Nanobody mutations against a bacterial M23 peptidase domain

A lysine stood out on one strand of our target, a bacterial Peptidase M23 domain-containing protein, where the starting nanobody met it with both side chains and backbone. Nearby lay hydrophobic strand residues and loops rich in glycine and positive charge.

The target: MPYSTAEGGNKGIDISAARGTPIYAAGAGKVVYVGNQLRGYGNLIMIKHNEDYITAYAHNDTLLVNNGQSVKAGQKIATMGSTDADSVRLHFQIRYRATAIDPLRYLPPQGSKPKC

The starting nanobody: EVQLVESGGGVVQPGGSLRLSCAASGFTSDFIFMYWYRQAAGIERELIASILRSGDTSYADSVKGRFTISRDNSENTMYLQMNSLRAEDTGLYYCVKLLPDRDYPLGEYESWGQGTLVTVSS

Structure prediction before any mutation:
């Protein structure tokens, strides 16, 4: 599902794949949250990349990292699941100074015109 | 709804220190972030310090090394220790909690205090 700023809208992007699909860190950083205490997120990881940016990875089945752990870009950190979700998917957020922002605005366009 | 009350603001000389407190009223131990913003006249609101539920802290470059965010073990009170204060630190200081929304899965909202004024003047 695409990002939305509307009330109740999606605060990130959703990516569907098979349960157990490896989840990789979007960048190098430090794990600053691992847990399931935030309603609707299920098993959640947050990684701090610098003073301004954190990424979040929700709905995981298995968590492979702990609070305080350093990770490299592309390191496997979890497996995809459906915790607190109605289907198997990754919910991914980028947060700038705590505020969720549209992840796609931070990626270069890759020929986004749909093909029929 | 959570209500936040800041205290500890006042007038202080350059080089001085203040400790701000942010107390939450109501029933809450849940939050995603707690943080301090400040707003000086003619300047946009600035995020100066944040703390995650896990205890990890982040600081704006303008305050790093001089300010320390912390919270007590009850998770109901957040503090901002401000040392080596400068005239540029003058402003209205707000505490904020980012909370999960009860009505919308993956929803969130900010609860803001009313602010406490800090004046650094010679």
């Amino acid at each position: 599902m695409p990002y939305s700023t509307a009330e109740g809208g999606n605060k990130g992007i959703d990516i569907s794949a098979a349960r157990g699909t490896p989840i990789y860190a979007a960048g190098a950083g430090k794990v600053v949250y691992v847990g399931n205490q935030l309603r609707g997120y299920g098993n959640l990881i947050m990684i701090k990349h610098n003073e301004d940016y954190i990424t979040a990875y929700a709905h995981n089945d298995t968590l492979l990292v702990n609070n305080g752990q350093s990770v490299k870009a592309g390191q496997k950190i979890a497996t995809m699941g459906s915790t607190d979700a109605d289907s198997v998917r990754l919910h991914f957020q980028i947060r700038y100074r705590a505020t969720a922002i549209d992840p796609l605005r931070y990626l270069p366009p890759q020929g986004s015109k749909p093909k029929c | 709804e959570v209500q936040l009350v800041e205290s500890g603001g006042g007038v202080v000389q350059p080089g001085g220190s203040l400790r701000l407190s942010c107390a939450a009223s109501g029933f809450t131990s849940d939050f995603i972030f707690m943080y301090w913003y400040r707003q000086a006249a003619g300047i946009e609101r600035e995020l100066i310090a944040s703390i995650l539920r896990s205890g990890d802290t982040s600081y704006a470059d303008s305050v790093k090394g001089r300010f320390t965010i912390s919270r007590d073990n009850s998770e109901n009170t957040m503090y901002l220790q401000m040392n080596s204060l400068r005239a540029e630190d003058t402003g209205l200081y707000y505490c904020v909690k980012l909370l999960p929304d009860r009505d919308y899965p993956l929803g969130e909202y900010e609860s803001w205090g009313q602010g406490t004024l800090v004046t650094v003047s010679s």

That lysine was Lys48, counting sequentially along each chain rather than by an antibody scheme. The binder's CDR2 faced it, CDR1 lay against target Leu38, Ile54 and Ala98, and CDR3 reached the loops around target Lys11 and Gly40. However reasonable they may sound, the structures and binding effects here were all computed, and none was measured.

1. The first mutant was E108D, and predicted affinity fell. In CDR3, Glu108 had rested against target Lys11 and formed a salt bridge with target Arg95. Aspartate kept the charge but was a carbon shorter, perhaps too short for that bridge, though the mutant gave no reliable pose to check.

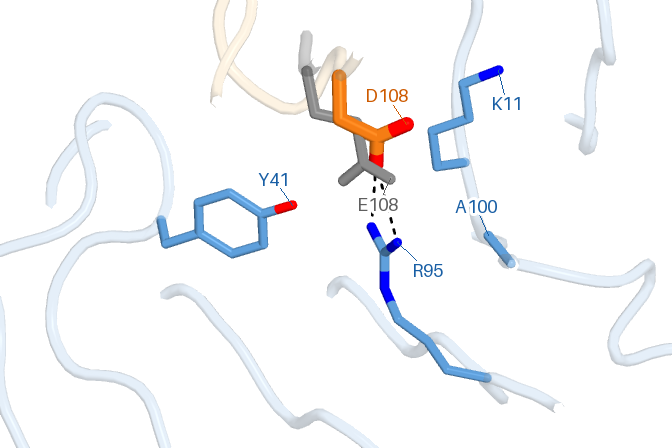
E108D is shown with the old side chain gray, the new one orange, and target Lys11, Tyr41, Arg95 and Ala100 blue. Here and below, any dashes link polar atoms that lie close in one sampled model; the text follows the consensus of the predictions, so the two can differ.

2. Y59H+E108Y came out behind the start in the prediction. Tyr59 in CDR2 had only grazed target Glu51, whereas a tyrosine at binder position 108 removed the charge that paired with target Arg95. That loss seemed the likelier cause, but the mutations came together and the pose was uncertain.

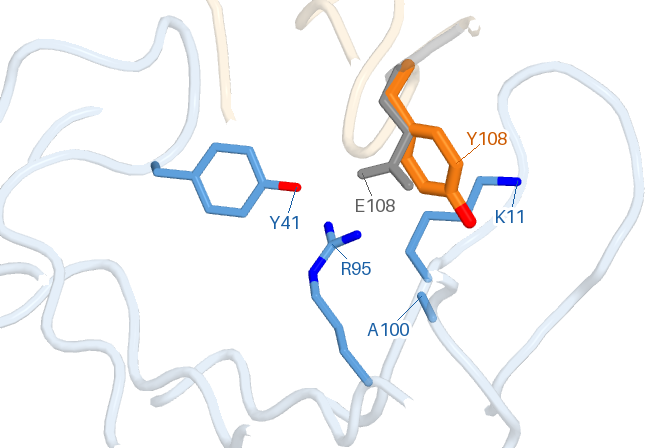
E108Y is laid onto the earlier pose beside target Lys11, Tyr41 and Arg95.

3. With L106G, predicted affinity hardly moved. Leu106 in CDR3 had nestled among target Gly40, Tyr41, His59 and His91. Glycine instead made a backbone-to-backbone hydrogen bond with target Lys11, while binder Tyr104 and Tyr109 picked up target Asn10 and Glu7, respectively. The loop apparently compensated, and the start remained the running best.

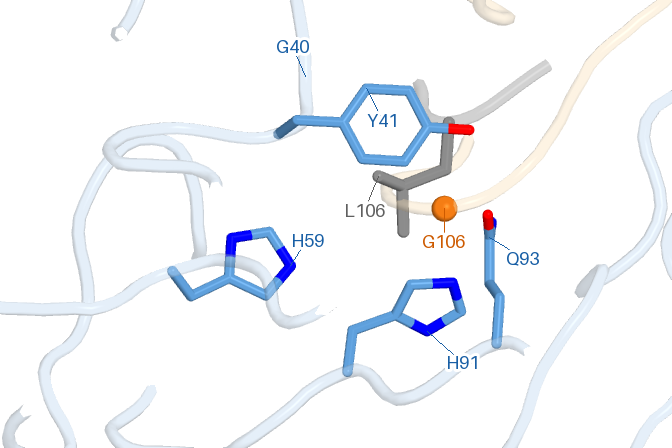
L106G appears with target Gly40, Tyr41, His59 and His91.

4. I32P+F33S was computed to be unfavorable. In CDR1, Ile32 had leaned on target Leu38, and Phe33 on target Ile54 and Ala98. The mutant could not be placed with confidence. Proline may have constrained the loop, serine offered far less hydrophobic surface, and either could have been responsible.

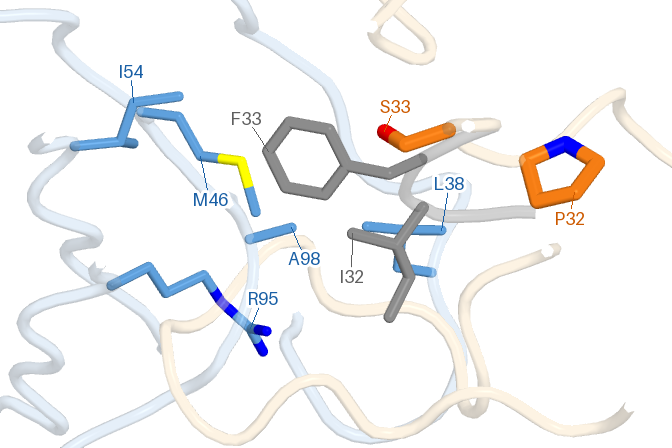
I32P+F33S is overlaid on the earlier pose near target Leu38, Ile54 and Ala98.

5. Next came R53I, and predicted affinity rose. Arg53 in CDR2 had hydrogen-bonded to target Gln37. Isoleucine lay against the ring of target Tyr33 instead, and neighboring binder Leu52 gained contact with target Met46. This patch seemed to prefer nonpolar packing to a long, charged side chain. The mutant became the running best.

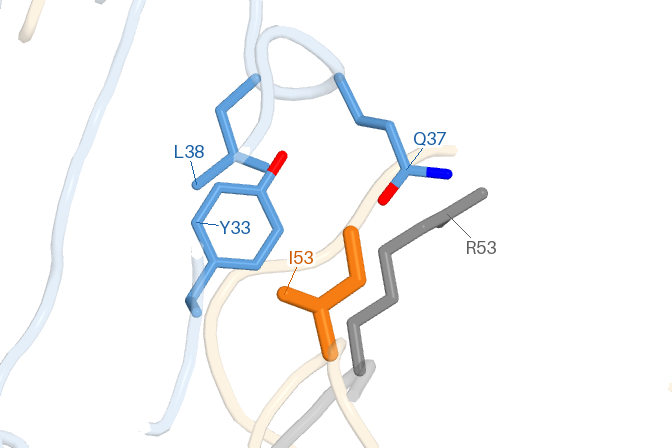
R53I is shown among target Tyr33, Gln37 and Leu38.

6. Y104N+E108G was inferior by the score to the new running best. Binder Tyr104 had no stable partner in that design, and asparagine hydrogen-bonded to the backbone of target Gly8, while binder Pro105 settled against target Arg39 and Gly40. Binder Gly108, however, gave up the bridge to target Arg95, which probably outweighed those gains.

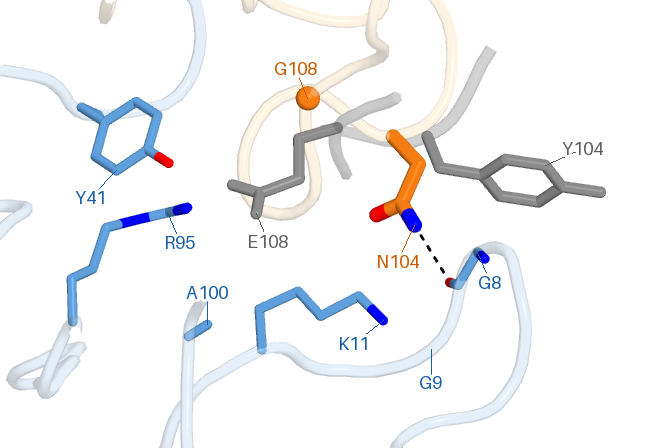
Y104N+E108G appears with target Gly8, Lys11 and Arg95.

7. For I53N+P105E, predicted affinity fell sharply. Binder Ile53 had covered target Tyr33, and Pro105 in CDR3 had just brushed target Gly40. No dependable pose emerged. A polar amide may have spoiled the packing, or replacing proline may have loosened the loop.

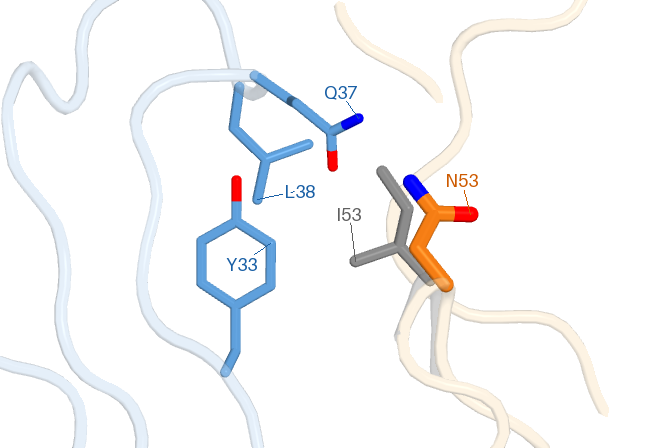
I53N is laid onto the earlier pose beside target Tyr33, Gln37 and Leu38.

8. F33Y came out about level in the prediction. Binder Phe33 had touched target Ile54 and Ala98, and tyrosine kept only the Ala98 contact. An aromatic ring seemed adequate with or without a hydroxyl, and the running best kept phenylalanine.

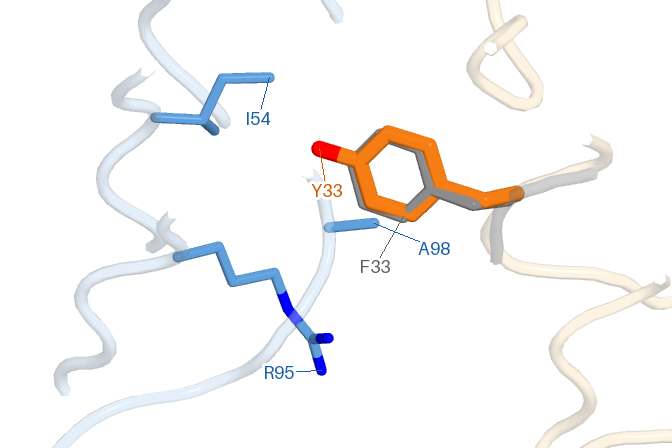
F33Y is shown with target Ile54, Arg95 and Ala98.

9. F31L+L106Q was expected to hurt badly. Phe31 in CDR1 had only skimmed target Leu38, while binder Leu106 had occupied the patch around target Tyr41 and His91. Since glycine had been tolerated there, losing leucine was an incomplete explanation. Glutamine may have been costly to bury, or Phe31 may have supported its own loop, but the pose was too uncertain to tell.

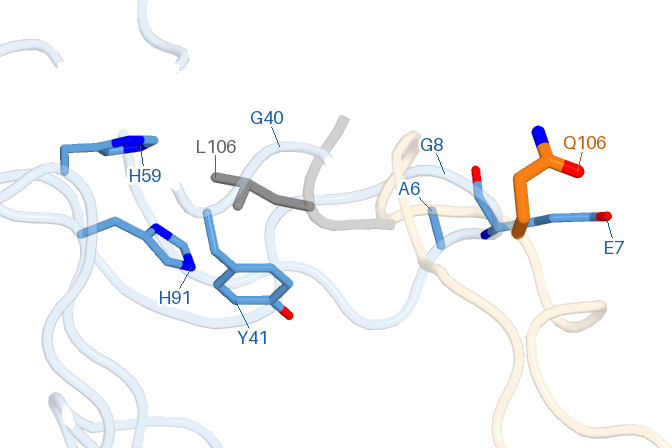
L106Q is overlaid on the earlier pose among target Gly40, Tyr41, His59 and His91.

10. L52T came out behind in the prediction. Leu52 in CDR2 had spanned target Val32 and Met46, whereas threonine scarcely reached Val32. The shorter, more polar side chain presumably left this hydrophobic strand surface poorly covered.

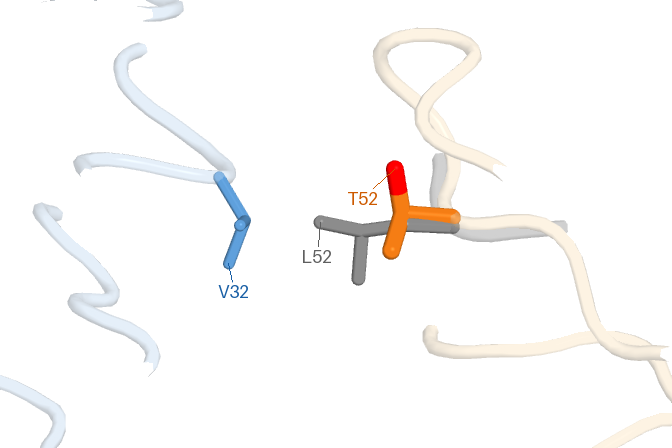
L52T appears beside target Val32, with the old binder laid onto the new pose.

11. D56G+P105L was computed to be strongly unfavorable. Asp56 in CDR2 had lain against target Val32 and formed a salt bridge with target Lys48, which glycine could not supply. Binder Pro105, lightly touching target Gly40, may also have mattered for loop shape. The mutant had no trustworthy pose, and the two effects could not be separated.

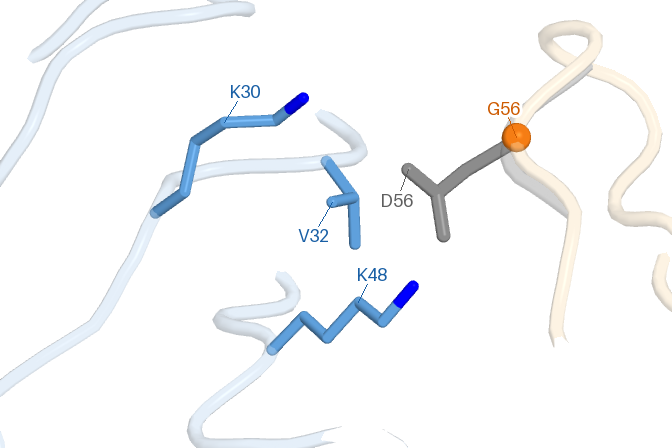
D56G is laid onto the earlier pose near target Lys30, Val32 and Lys48.

12. With I32A, predicted affinity fell. Binder Ile32 had pressed against target Leu38, while alanine made only glancing contact with target Leu38 and Met46. Binder Phe33 gained target Arg95, but binder Leu52 lost Met46. Bulk at position 32 thus seemed to support the surrounding hydrophobic cluster.

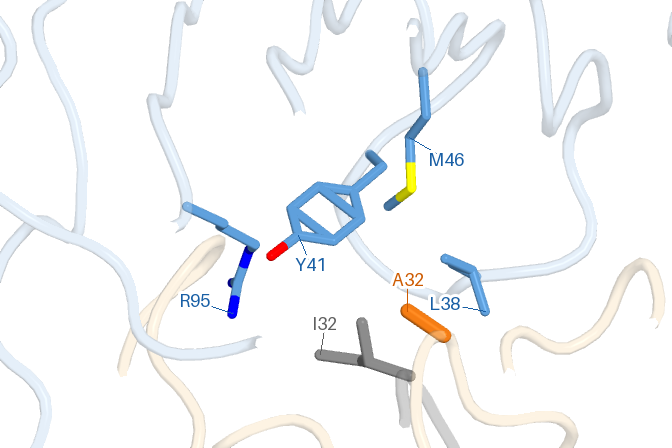
I32A is shown with target Leu38, Tyr41, Met46 and Arg95.

13. Y104R left predicted affinity essentially unchanged. Where binder Tyr104 had lacked a lasting contact, arginine rested on target Gly8 and hydrogen-bonded to its backbone. That bond may only have repaid the cost of ordering a flexible side chain, and the mutation was not kept.

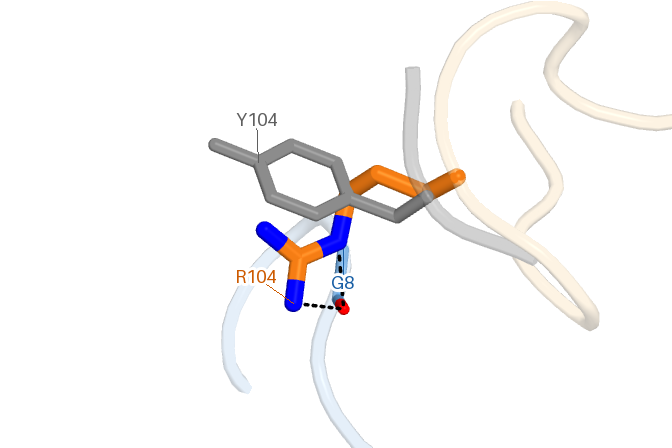
Y104R appears next to target Gly8.

14. S54G was superior by the score. Ser54 in CDR2 had hydrogen-bonded to the backbone of target Val32 and touched target Tyr33, and glycine barely reached either. Binder Ile53, however, gained contact with target Leu38. Removing a side chain perhaps let the loop seat its neighbor better. The running best now carried R53I+S54G.

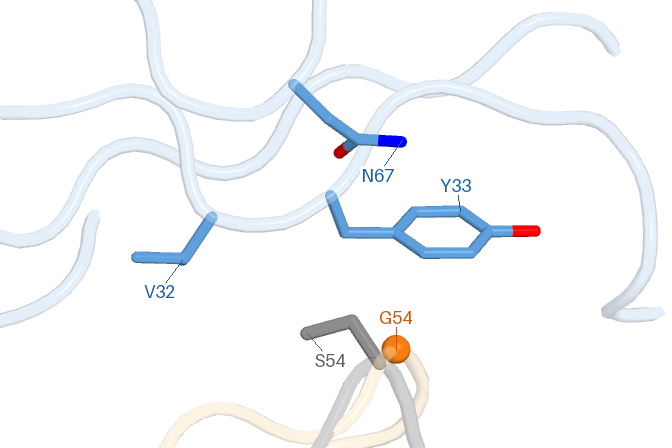
S54G is shown with target Val32, Tyr33 and Asn67.

15. G107D was computed to be roughly neutral. Gly107 in CDR3 had grazed target Gly9. Aspartate formed a salt bridge with target Lys11 and a hydrogen bond to the backbone of target Gly8, and binder Pro105 met target Arg39. These added contacts did not explain the flat result, and glycine stayed.

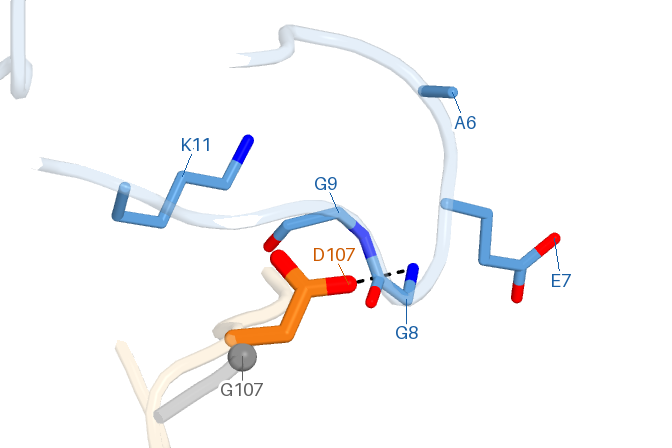
G107D appears among target Gly8, Gly9 and Lys11.

16. G54K was expected to hurt. Lysine lay against target Tyr33, which binder Gly54 had hardly touched, but binder Ile53 lost target Leu38. That contact had been absent with serine too, supporting the idea that a side chain here hindered its neighbor.

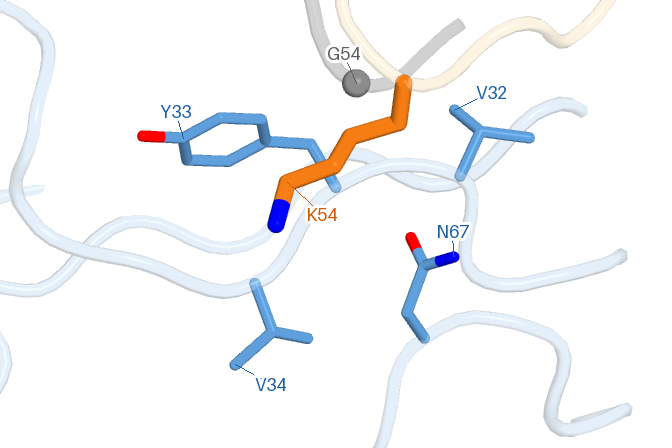
G54K is shown near target Val32, Tyr33 and Val34.

17. With Y104E, predicted affinity held about steady. Binder Tyr104 touched target Gly8 in this running best, and glutamate found no lasting partner. Since neither charge had made much difference, the position seemed to contribute little, and tyrosine was retained.

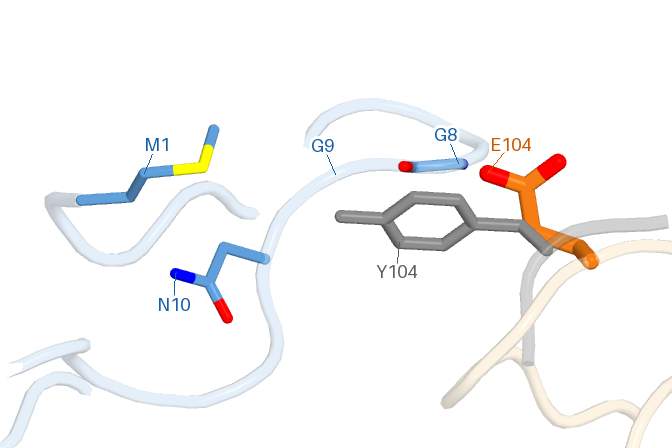
Y104E appears with target Gly8, Gly9 and Asn10.

18. F33Y+T57L came out ahead in the prediction and became the running best. Binder Tyr33 kept target Ala98 but lost phenylalanine's contacts with target Ile54 and Arg95, while binder Leu52 gained Ile54. Leu57 in CDR2 preserved threonine's backbone hydrogen bond to target Lys48. F33Y alone had been neutral in an earlier background, hinting at T57L or the combination, but T57L was never tried alone and the contacts did not settle it.

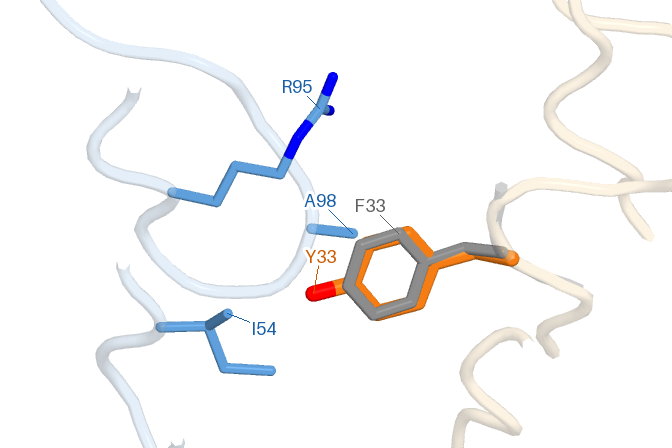
F33Y is shown beside target Ile54, Arg95 and Ala98.

The overall best carried F33Y+R53I+S54G+T57L. It came out far ahead of the start in the prediction, with a moderately confident modelled interface.

Its sequence: EVQLVESGGGVVQPGGSLRLSCAASGFTSDFIYMYWYRQAAGIERELIASILIGGDLSYADSVKGRFTISRDNSENTMYLQMNSLRAEDTGLYYCVKLLPDRDYPLGEYESWGQGTLVTVSS

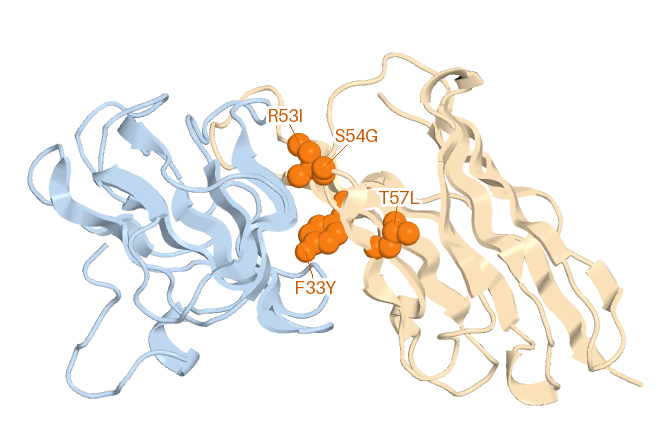
The whole final complex shows the target in pale blue and the binder in pale orange, with side chains that differ from the start as orange spheres.

So what did this target want? The predictions favored hydrophobic bulk at binder positions 32, 52 and 53, covering target Val32, Tyr33, Leu38, Met46 and Ile54. They preferred glycine at binder position 54 to serine or lysine, and accepted either phenylalanine or tyrosine at binder position 33, against target Ala98.

Around that core, the favored design held target Lys48 through binder Asp56, Ser58 and the backbone of Leu57, and paired binder Glu108 with target Arg95. Its framework set Leu47 against target Arg97 and Lys64 against target Glu51, though neither was varied. In CDR3, extra polar contacts at positions 104 and 107 brought no predicted gain, and position 106 accepted leucine or glycine.

The predictions argued against shrinking binder Ile32 or Leu52 and against shortening Glu108. More tentatively, since the evidence came from paired mutations, they warned against replacing binder Phe31, Asp56 or Pro105, removing the ring at position 33, or putting a polar amide at position 53 or 106.